User: My target is quinol monooxygenase YgiN: MPVAVIGQFRLPPERLTEARGAMERVVTATLGEAGCLAYSYAEDVLDPGLIRVSELWESRAHLAAHFAAPHMARWQEERAALGLTGRQVTAYELGAAEAL

My starting nanobody is: DVQLVESGGGLVQAGGSLRLSCAASGFTFSRSFMYWGRQAPGKGREWVSGIGYSGGPAAYASSVKGRFTISRDNAKNTLYLQMNNLKPEDTALYYCAKKRMTLTASDYWGQGTQVTVSS

In silico complex, binder last:
Amino acid sequence: MPVAVIGQFRLPPERLTEARGAMERVVTATLGEAGCLAYSYAEDVLDPGLIRVSELWESRAHLAAHFAAPHMARWQEERAALGLTGRQVTAYELGAAEAL
Amino acid sequence: DVQLVESGGGLVQAGGSLRLSCAASGFTFSRSFMYWGRQAPGKGREWVSGIGYSGGPAAYASSVKGRFTISRDNAKNTLYLQMNNLKPEDTALYYCAKKRMTLTASDYWGQGTQVTVSS
């Protein structure tokens, strides 16, 4: 059953340029994982420092394997050093998809 | 229409180098996550390397890290893979691909270019 993850986290606005490399590294590595259909961090246009998270996974098992990946352990260290706060992410099991 | 056309494959001896190119059209290349994959005979597709639209940092499968370098030229809509210190196990059909970020369709990928590494 496909899974969506919707979430957010906050970085200090003055460190966003510094953080781009770390975010690009984790996103790039995650997009190479088995079962990753989409993975994106996006800056909120109205709230400097707020990063929106969107992910699509083929299954819960693929998402679980993602949490154990070495690049995620590296990201956890890098994001702590960058002052990341307010992380909230939620997984949703998805029914049938329909293109609109 | 999205088109991805790979070139630069061929026969090379182990230890040699090749540079693959992928000409892209039909989409905004400079805003797309691009990657290389490969498929060896009798095996499934293997992800090799990916690169974000800004040109770095790139990611690599462990089997090619340190030997292969992905790059892109957004002015030319072209993706590259420099392959050094090639090994017989690198023999495969190499294809470039565009991540689609959806549940409703597979990624786009080209027909591929054959790389054959002799011992």

How does it sit on the target?

Model: It has no reliably predicted placement. All structures and outcomes here come from comparing computed models, not from measurements. Numbering runs sequentially along each chain, without an antibody numbering scheme.

User: Say we give the binder isoleucine in place of Phe33, serine in place of Gly52, isoleucine in place of Ser54 and tyrosine in place of Leu103. Gain, loss or no real change?

Model: A predicted loss. The mutations span all three binding loops, but neither design settles into a dependable pose, so contacts cannot explain it.

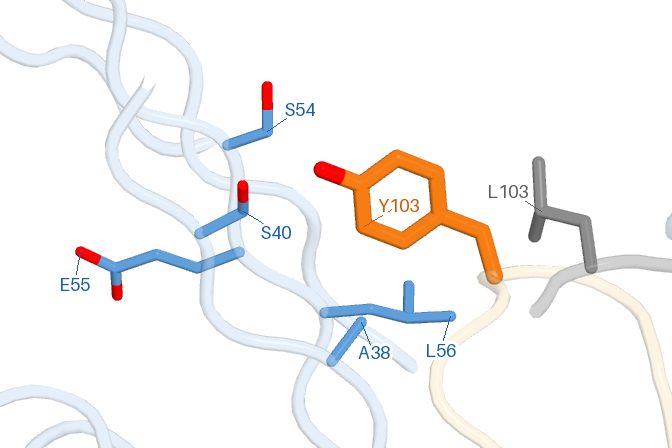
Tyrosine (orange) in place of Leu103 (gray), with the old binder laid onto the new pose near target Ala38, Glu55 and Leu56 (blue). Dashes in these pictures mark polar contacts in a single prediction; the description keeps to bonds found in a majority of the models.

User: Does histidine in place of Leu103, in CDR3, improve the fit?

Model: No, predicted binding worsens. Placement remains uncertain, leaving the cause unclear, and the starting design stays the running best.

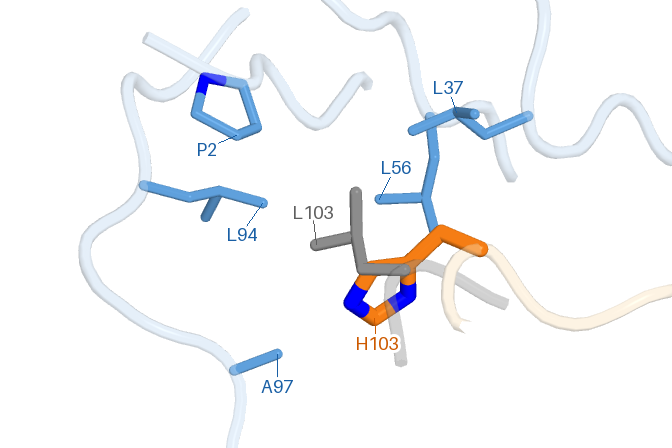
Histidine in place of Leu103, with target Pro2, Leu37 and Leu56.

User: What is your verdict on leucine in place of Thr104, next door: help, hindrance or neither?

Model: A predicted help, and the new running best. The binder now takes a defined pose, with Leu104 against Ala97, Glu98 and Ala99 in a target loop. Leucine's larger nonpolar side chain probably covers those alanines better than short, polar threonine can.

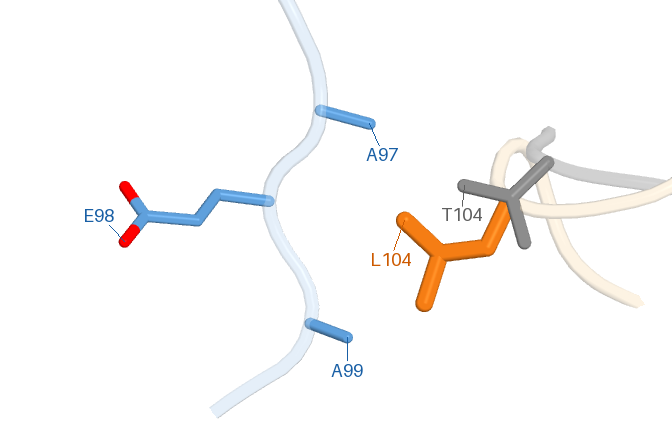
Leucine in place of Thr104, with target Ala97, Glu98 and Ala99.

User: So if I add glutamate in place of Arg100, does binding go down?

Model: This CDR3 arginine has no consistent target contact, yet predicted binding drops sharply and the pose becomes uncertain. Contacts don't explain it, though reversing the charge might disturb the loop's shape or its electrostatics.

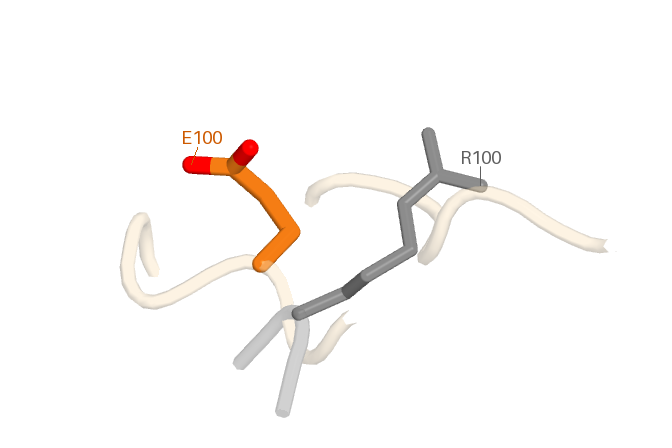
Glutamate in place of Arg100, with no target residue close enough to draw.

User: Say we put tyrosine in place of Phe33. Gain, loss or no real change?

Model: Phe33, in CDR1, rests against Thr28 and Leu31 on a target helix. The prediction is a loss, with no dependable pose. The added hydroxyl may be awkward to accommodate in this version of the binder.

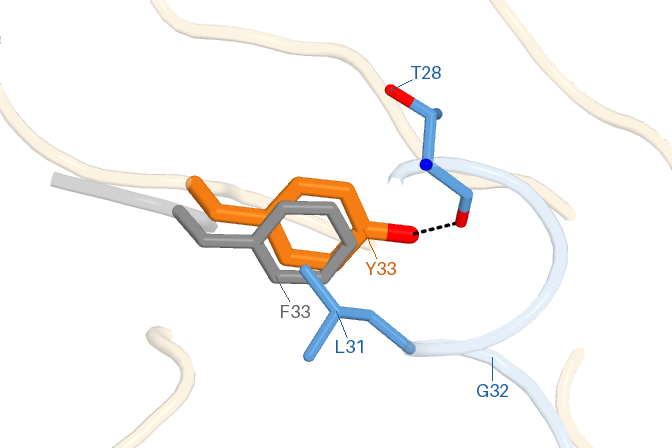
Tyrosine in place of Phe33, with target Thr28, Leu31 and Gly32.

User: Does leucine in place of Phe33 fit that same helix patch better?

Model: No, modelled binding worsens greatly, and the placement is lost. Leucine is still hydrophobic, which suggests that the ring's size and flat face matter.

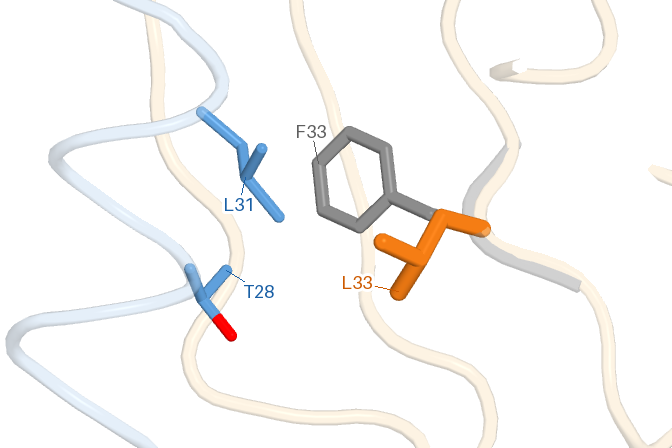
Leucine in place of Phe33, laid onto the earlier pose beside target Thr28 and Leu31.

User: Is phenylalanine in place of Met101 a help, a hindrance or neither?

Model: Met101, in CDR3, lies against target Leu31 and Ala38. The mutation is a major predicted hindrance, leaving no settled pose. A rigid ring may not fit where a slender, flexible chain does.

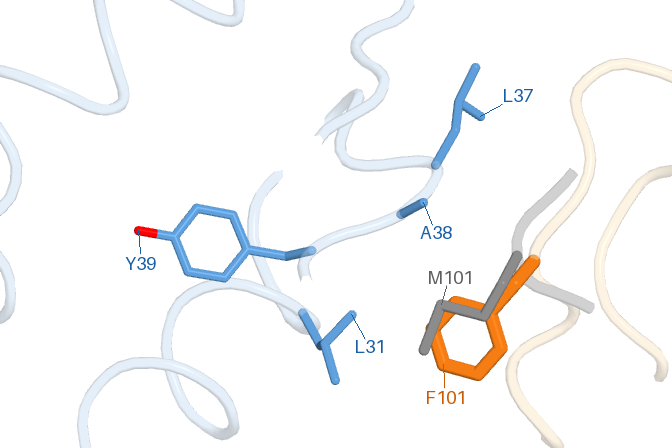
Phenylalanine in place of Met101, with target Leu31, Ala38 and Tyr39.

User: If I put serine in place of Phe33, against target Thr28 and Leu31, does binding go down?

Model: Yes, it is predicted to drop steeply, with no clear placement. Small, polar serine probably cannot replace the ring's packing surface.

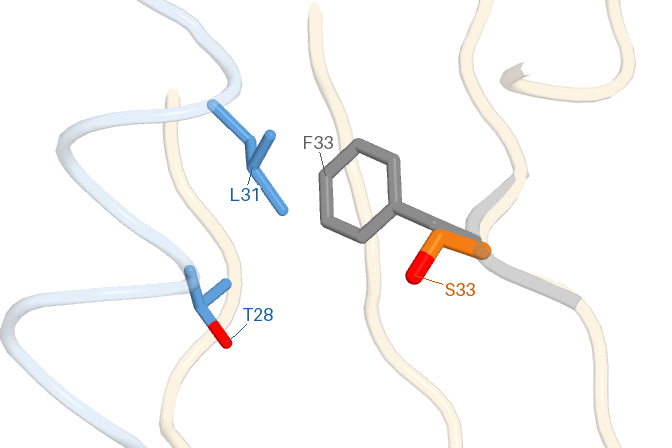
Serine in place of Phe33, laid onto the earlier pose beside target Thr28 and Leu31.

User: Say we combine glutamine in place of Met101, threonine in place of Leu104, glutamate in place of Ala105 and aspartate in place of Ser106. Gain, loss or no change?

Model: Met101 meets target Leu31 and Ala38, Leu104 covers target Ala97 through Ala99, and the other two lack lasting contacts. A large loss is predicted, and the pose becomes unreliable. Undoing the helpful leucine may contribute, but these CDR3 mutations cannot be separated here.

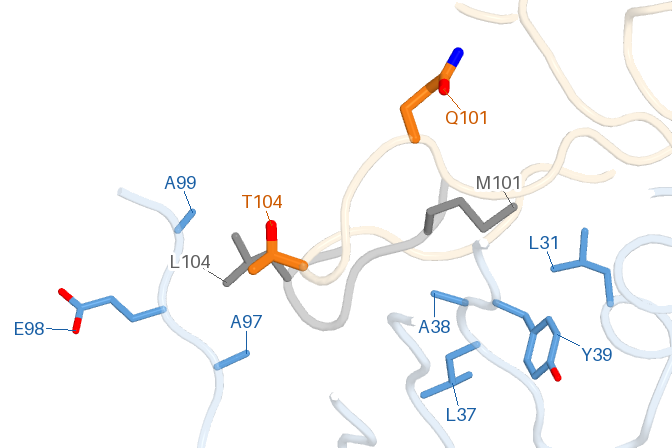
Threonine in place of Leu104 and glutamine in place of Met101, with target Leu31, Ala38, Ala97 and Ala99.

User: Does valine in place of Thr102 improve complementarity?

Model: Thr102 only grazes Leu37 and Leu56 on the target's strands, yet computed binding worsens greatly, without a trustworthy pose. Valine is similar in shape but lacks the hydroxyl, which may help organize CDR3.

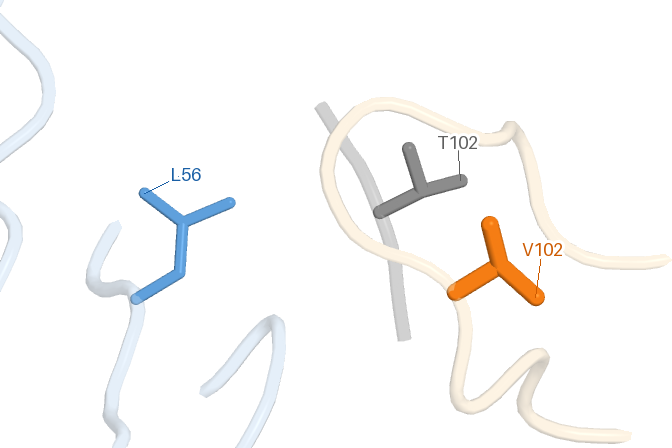
Valine in place of Thr102, with target Leu56.

User: What is your verdict on serine in place of Gly52, by itself?

Model: Gly52, in CDR2, just brushes target Thr28. Serine is a predicted help and joins the running best. It packs against target Glu24 and hydrogen-bonds to it, likely anchoring the loop to the helix where glycine has no side chain to offer.

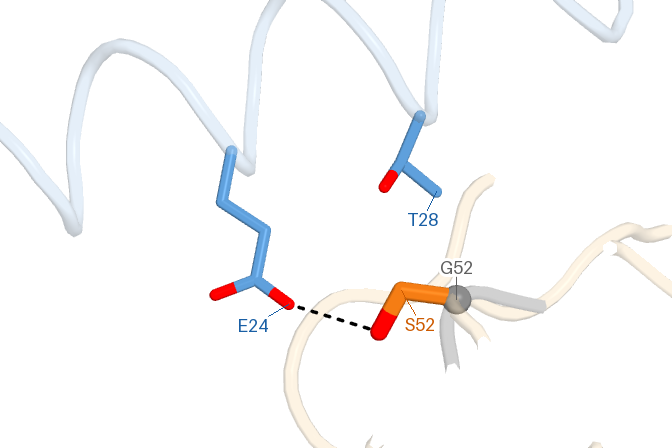
Serine in place of Gly52, with target Glu24 and Thr28.

User: If I introduce only glutamine in place of Met101, beside target Leu31 and Ala38, does binding go down?

Model: No, it holds steady in the prediction. Glutamine loses Leu31 but keeps Ala38 and hydrogen-bonds to the backbone of target Tyr39, apparently an even trade. The running best keeps methionine.

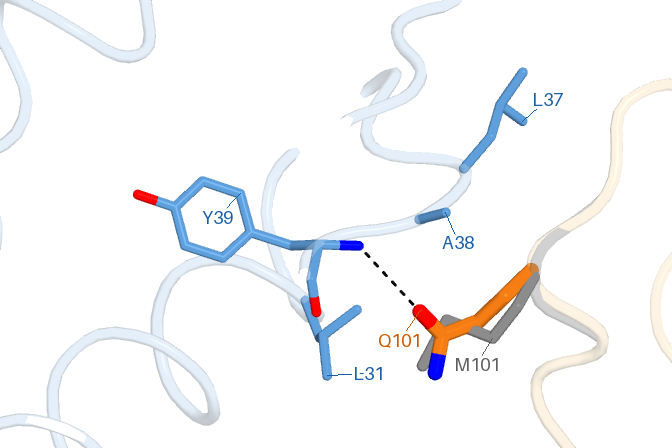
Glutamine in place of Met101, with target Leu31, Ala38 and Tyr39.

User: Say we engineer alanine in place of Pro57. Gain, loss or no real change?

Model: Pro57, in CDR2, sits against target Glu24, Arg25 and Thr28. This is a predicted gain, and it carries forward. Alanine touches the same residues, so contacts alone don't explain it. Removing proline's backbone constraint may let the loop settle better.

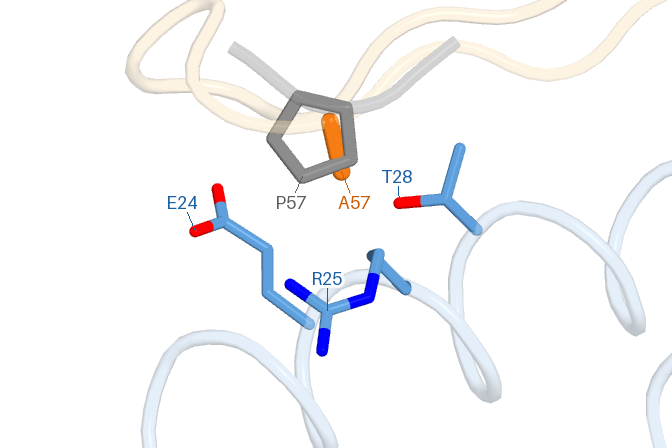
Alanine in place of Pro57, with target Glu24, Arg25 and Thr28.

User: With Ala57 present, does glutamine in place of Met101 improve the fit?

Model: Methionine still touches target Leu31 and Ala38, and replacing it leaves expected binding about the same. Glutamine again keeps Ala38 and bonds to the target's Tyr39 backbone, plausibly offsetting the lost packing. Methionine stays.

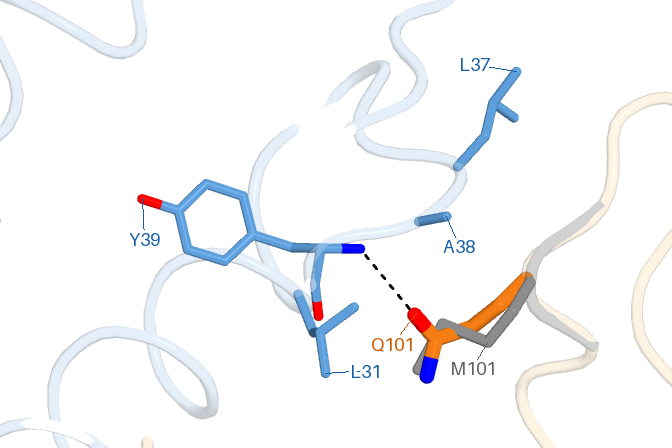
Glutamine in place of Met101, with target Leu31, Leu37, Ala38 and Tyr39.

User: And leucine in place of Met101, at that same patch: help, hindrance or neither?

Model: A large predicted hindrance. Leucine keeps target Ala38 but loses Leu31 without gaining glutamine's hydrogen bond, and binder Lys99 loses its packing against target Leu37. The position seems to suit long, flexible side chains.

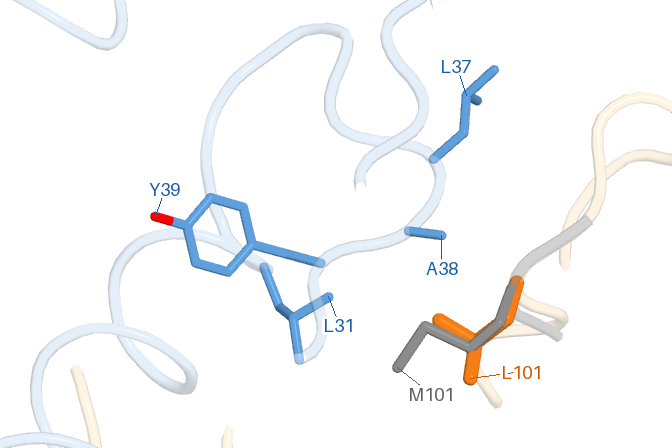
Leucine in place of Met101, with target Leu31, Leu37 and Ala38.

User: So if I introduce tyrosine in place of Gly50, does binding go down?

Model: Gly50, in CDR2, lightly touches target Thr28. Predicted binding falls sharply, and the mutant has no reliable placement. There is probably too little room for a bulky ring.

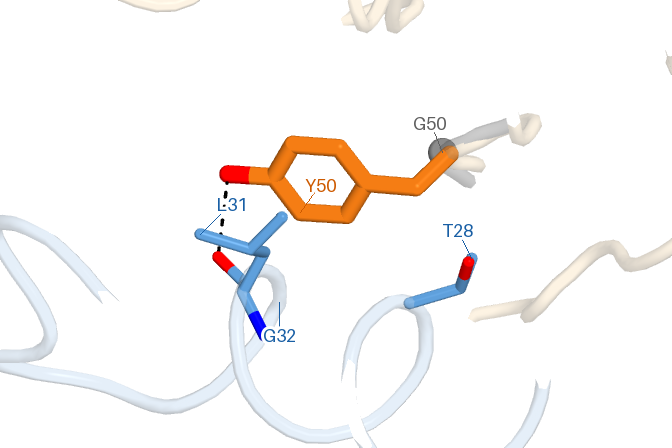
Tyrosine in place of Gly50, with target Thr28, Leu31 and Gly32.

User: Say we combine tyrosine in place of Phe33, leucine in place of Ala58, serine in place of Thr102 and arginine in place of Ala105. Gain, loss or no change?

Model: Phe33 rests on target Thr28 and Leu31, Ala58 skims Thr28, Thr102 skims target Leu37 and Leu56, and Ala105 has no regular partner. The prediction is a gain, and all four enter the running best. Their contacts stay much the same, while binder Lys99 loses target Leu37, so the cause is unclear and no single mutation earns the credit. Tyrosine, unfavorable alone earlier, is at least tolerated in this company.

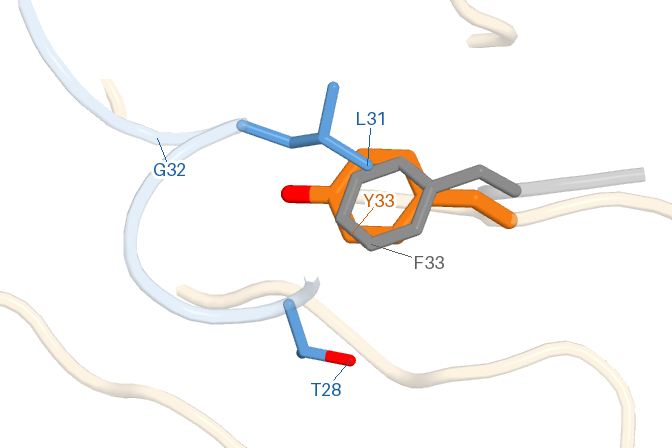
Tyrosine in place of Phe33, with target Thr28, Leu31 and Gly32.

User: Does the fit improve with arginine in place of Tyr33, proline in place of Ser54, alanine in place of Lys99 and isoleucine in place of Leu103?

Model: Tyr33 meets target Thr28 and Leu31, and Ser54 hydrogen-bonds to target Glu24. Lys99 touches target Leu31 and bonds to the Cys36 backbone, while Leu103 nestles among target Pro2, Leu37, Leu56 and Ala97. Modelled binding worsens greatly, with no settled pose. Removing two hydrogen-bonding side chains while reshaping the packing probably costs too much, though each mutation's share is unknown.

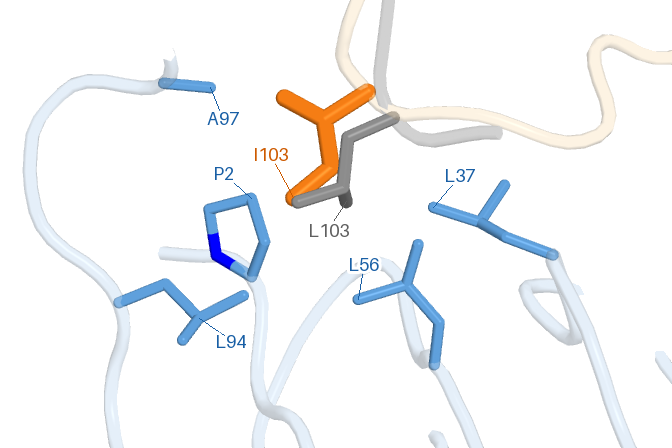
Isoleucine in place of Leu103, with target Pro2, Leu37, Leu56 and Ala97.

User: If I put phenylalanine in place of Tyr33, glycine in place of Ser52, threonine in place of Leu104 and glycine in place of Ser106, does binding go down?

Model: Tyr33 covers target Thr28 and Leu31, Ser52 bonds to target Glu24, Leu104 lies on target Ala97 and Ala99, and Ser106 has no stable contact. Predicted binding drops steeply, and the placement becomes uncertain. Reversing two individually helpful mutations, at 52 and 104, is a plausible cause.

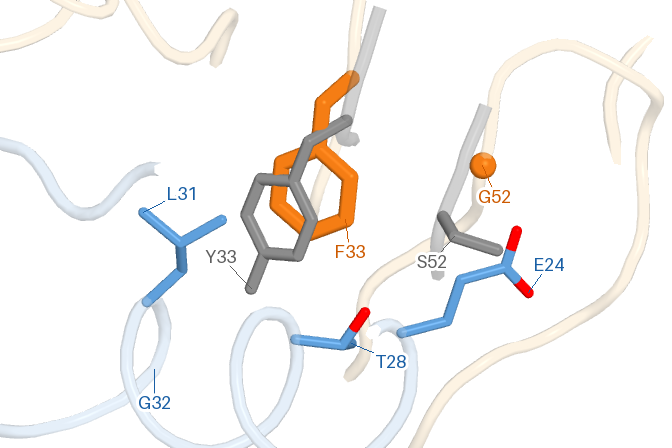
Phenylalanine in place of Tyr33 and glycine in place of Ser52, with target Glu24, Thr28 and Leu31.

User: Which design comes out best overall?

Model: The one carrying Tyr33, Ser52, Ala57, Leu58, Ser102, Leu104 and Arg105. It is predicted to bind far better than the start, with moderate confidence in its interface.

Its sequence is: DVQLVESGGGLVQAGGSLRLSCAASGFTFSRSYMYWGRQAPGKGREWVSGISYSGGALAYASSVKGRFTISRDNAKNTLYLQMNNLKPEDTALYYCAKKRMSLLRSDYWGQGTQVTVSS

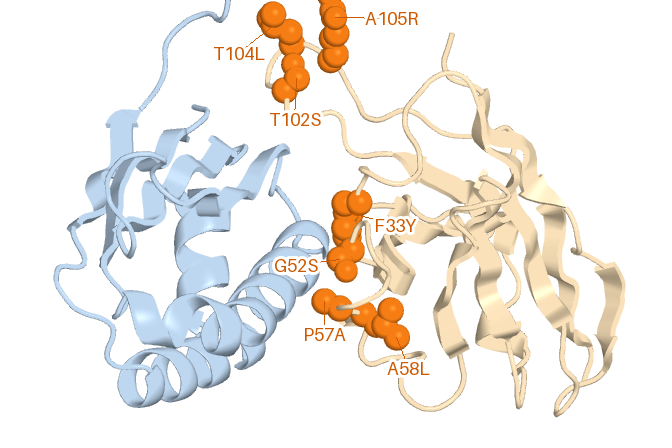
The final complex, with the target pale blue, the binder pale orange and side chains that differ from the start as orange spheres.

User: What does this target want from a binder?

Model: Along the target helix, the predictions favor small hydrogen-bond donors at binder positions 52 and 54 for Glu24, and an aromatic ring at 33 over Thr28 and Leu31. Binder Ala57 and Ala59 fit closely against that helix, and framework Trp47 covers target Gly32.

In CDR3, they favor Lys99 reaching the target's Cys36 backbone, and flexible methionine or glutamine at 101 beside target Ala38. Leucine at 103 suits the hydrophobic patch around target Leu37 and Leu56, while leucine at 104 covers target Ala97 and Ala99.

They disfavor a bulky ring at 50, leucine or serine at 33, phenylalanine or leucine at 101, glutamate at 100, and valine instead of a small hydroxyl-bearing residue at 102.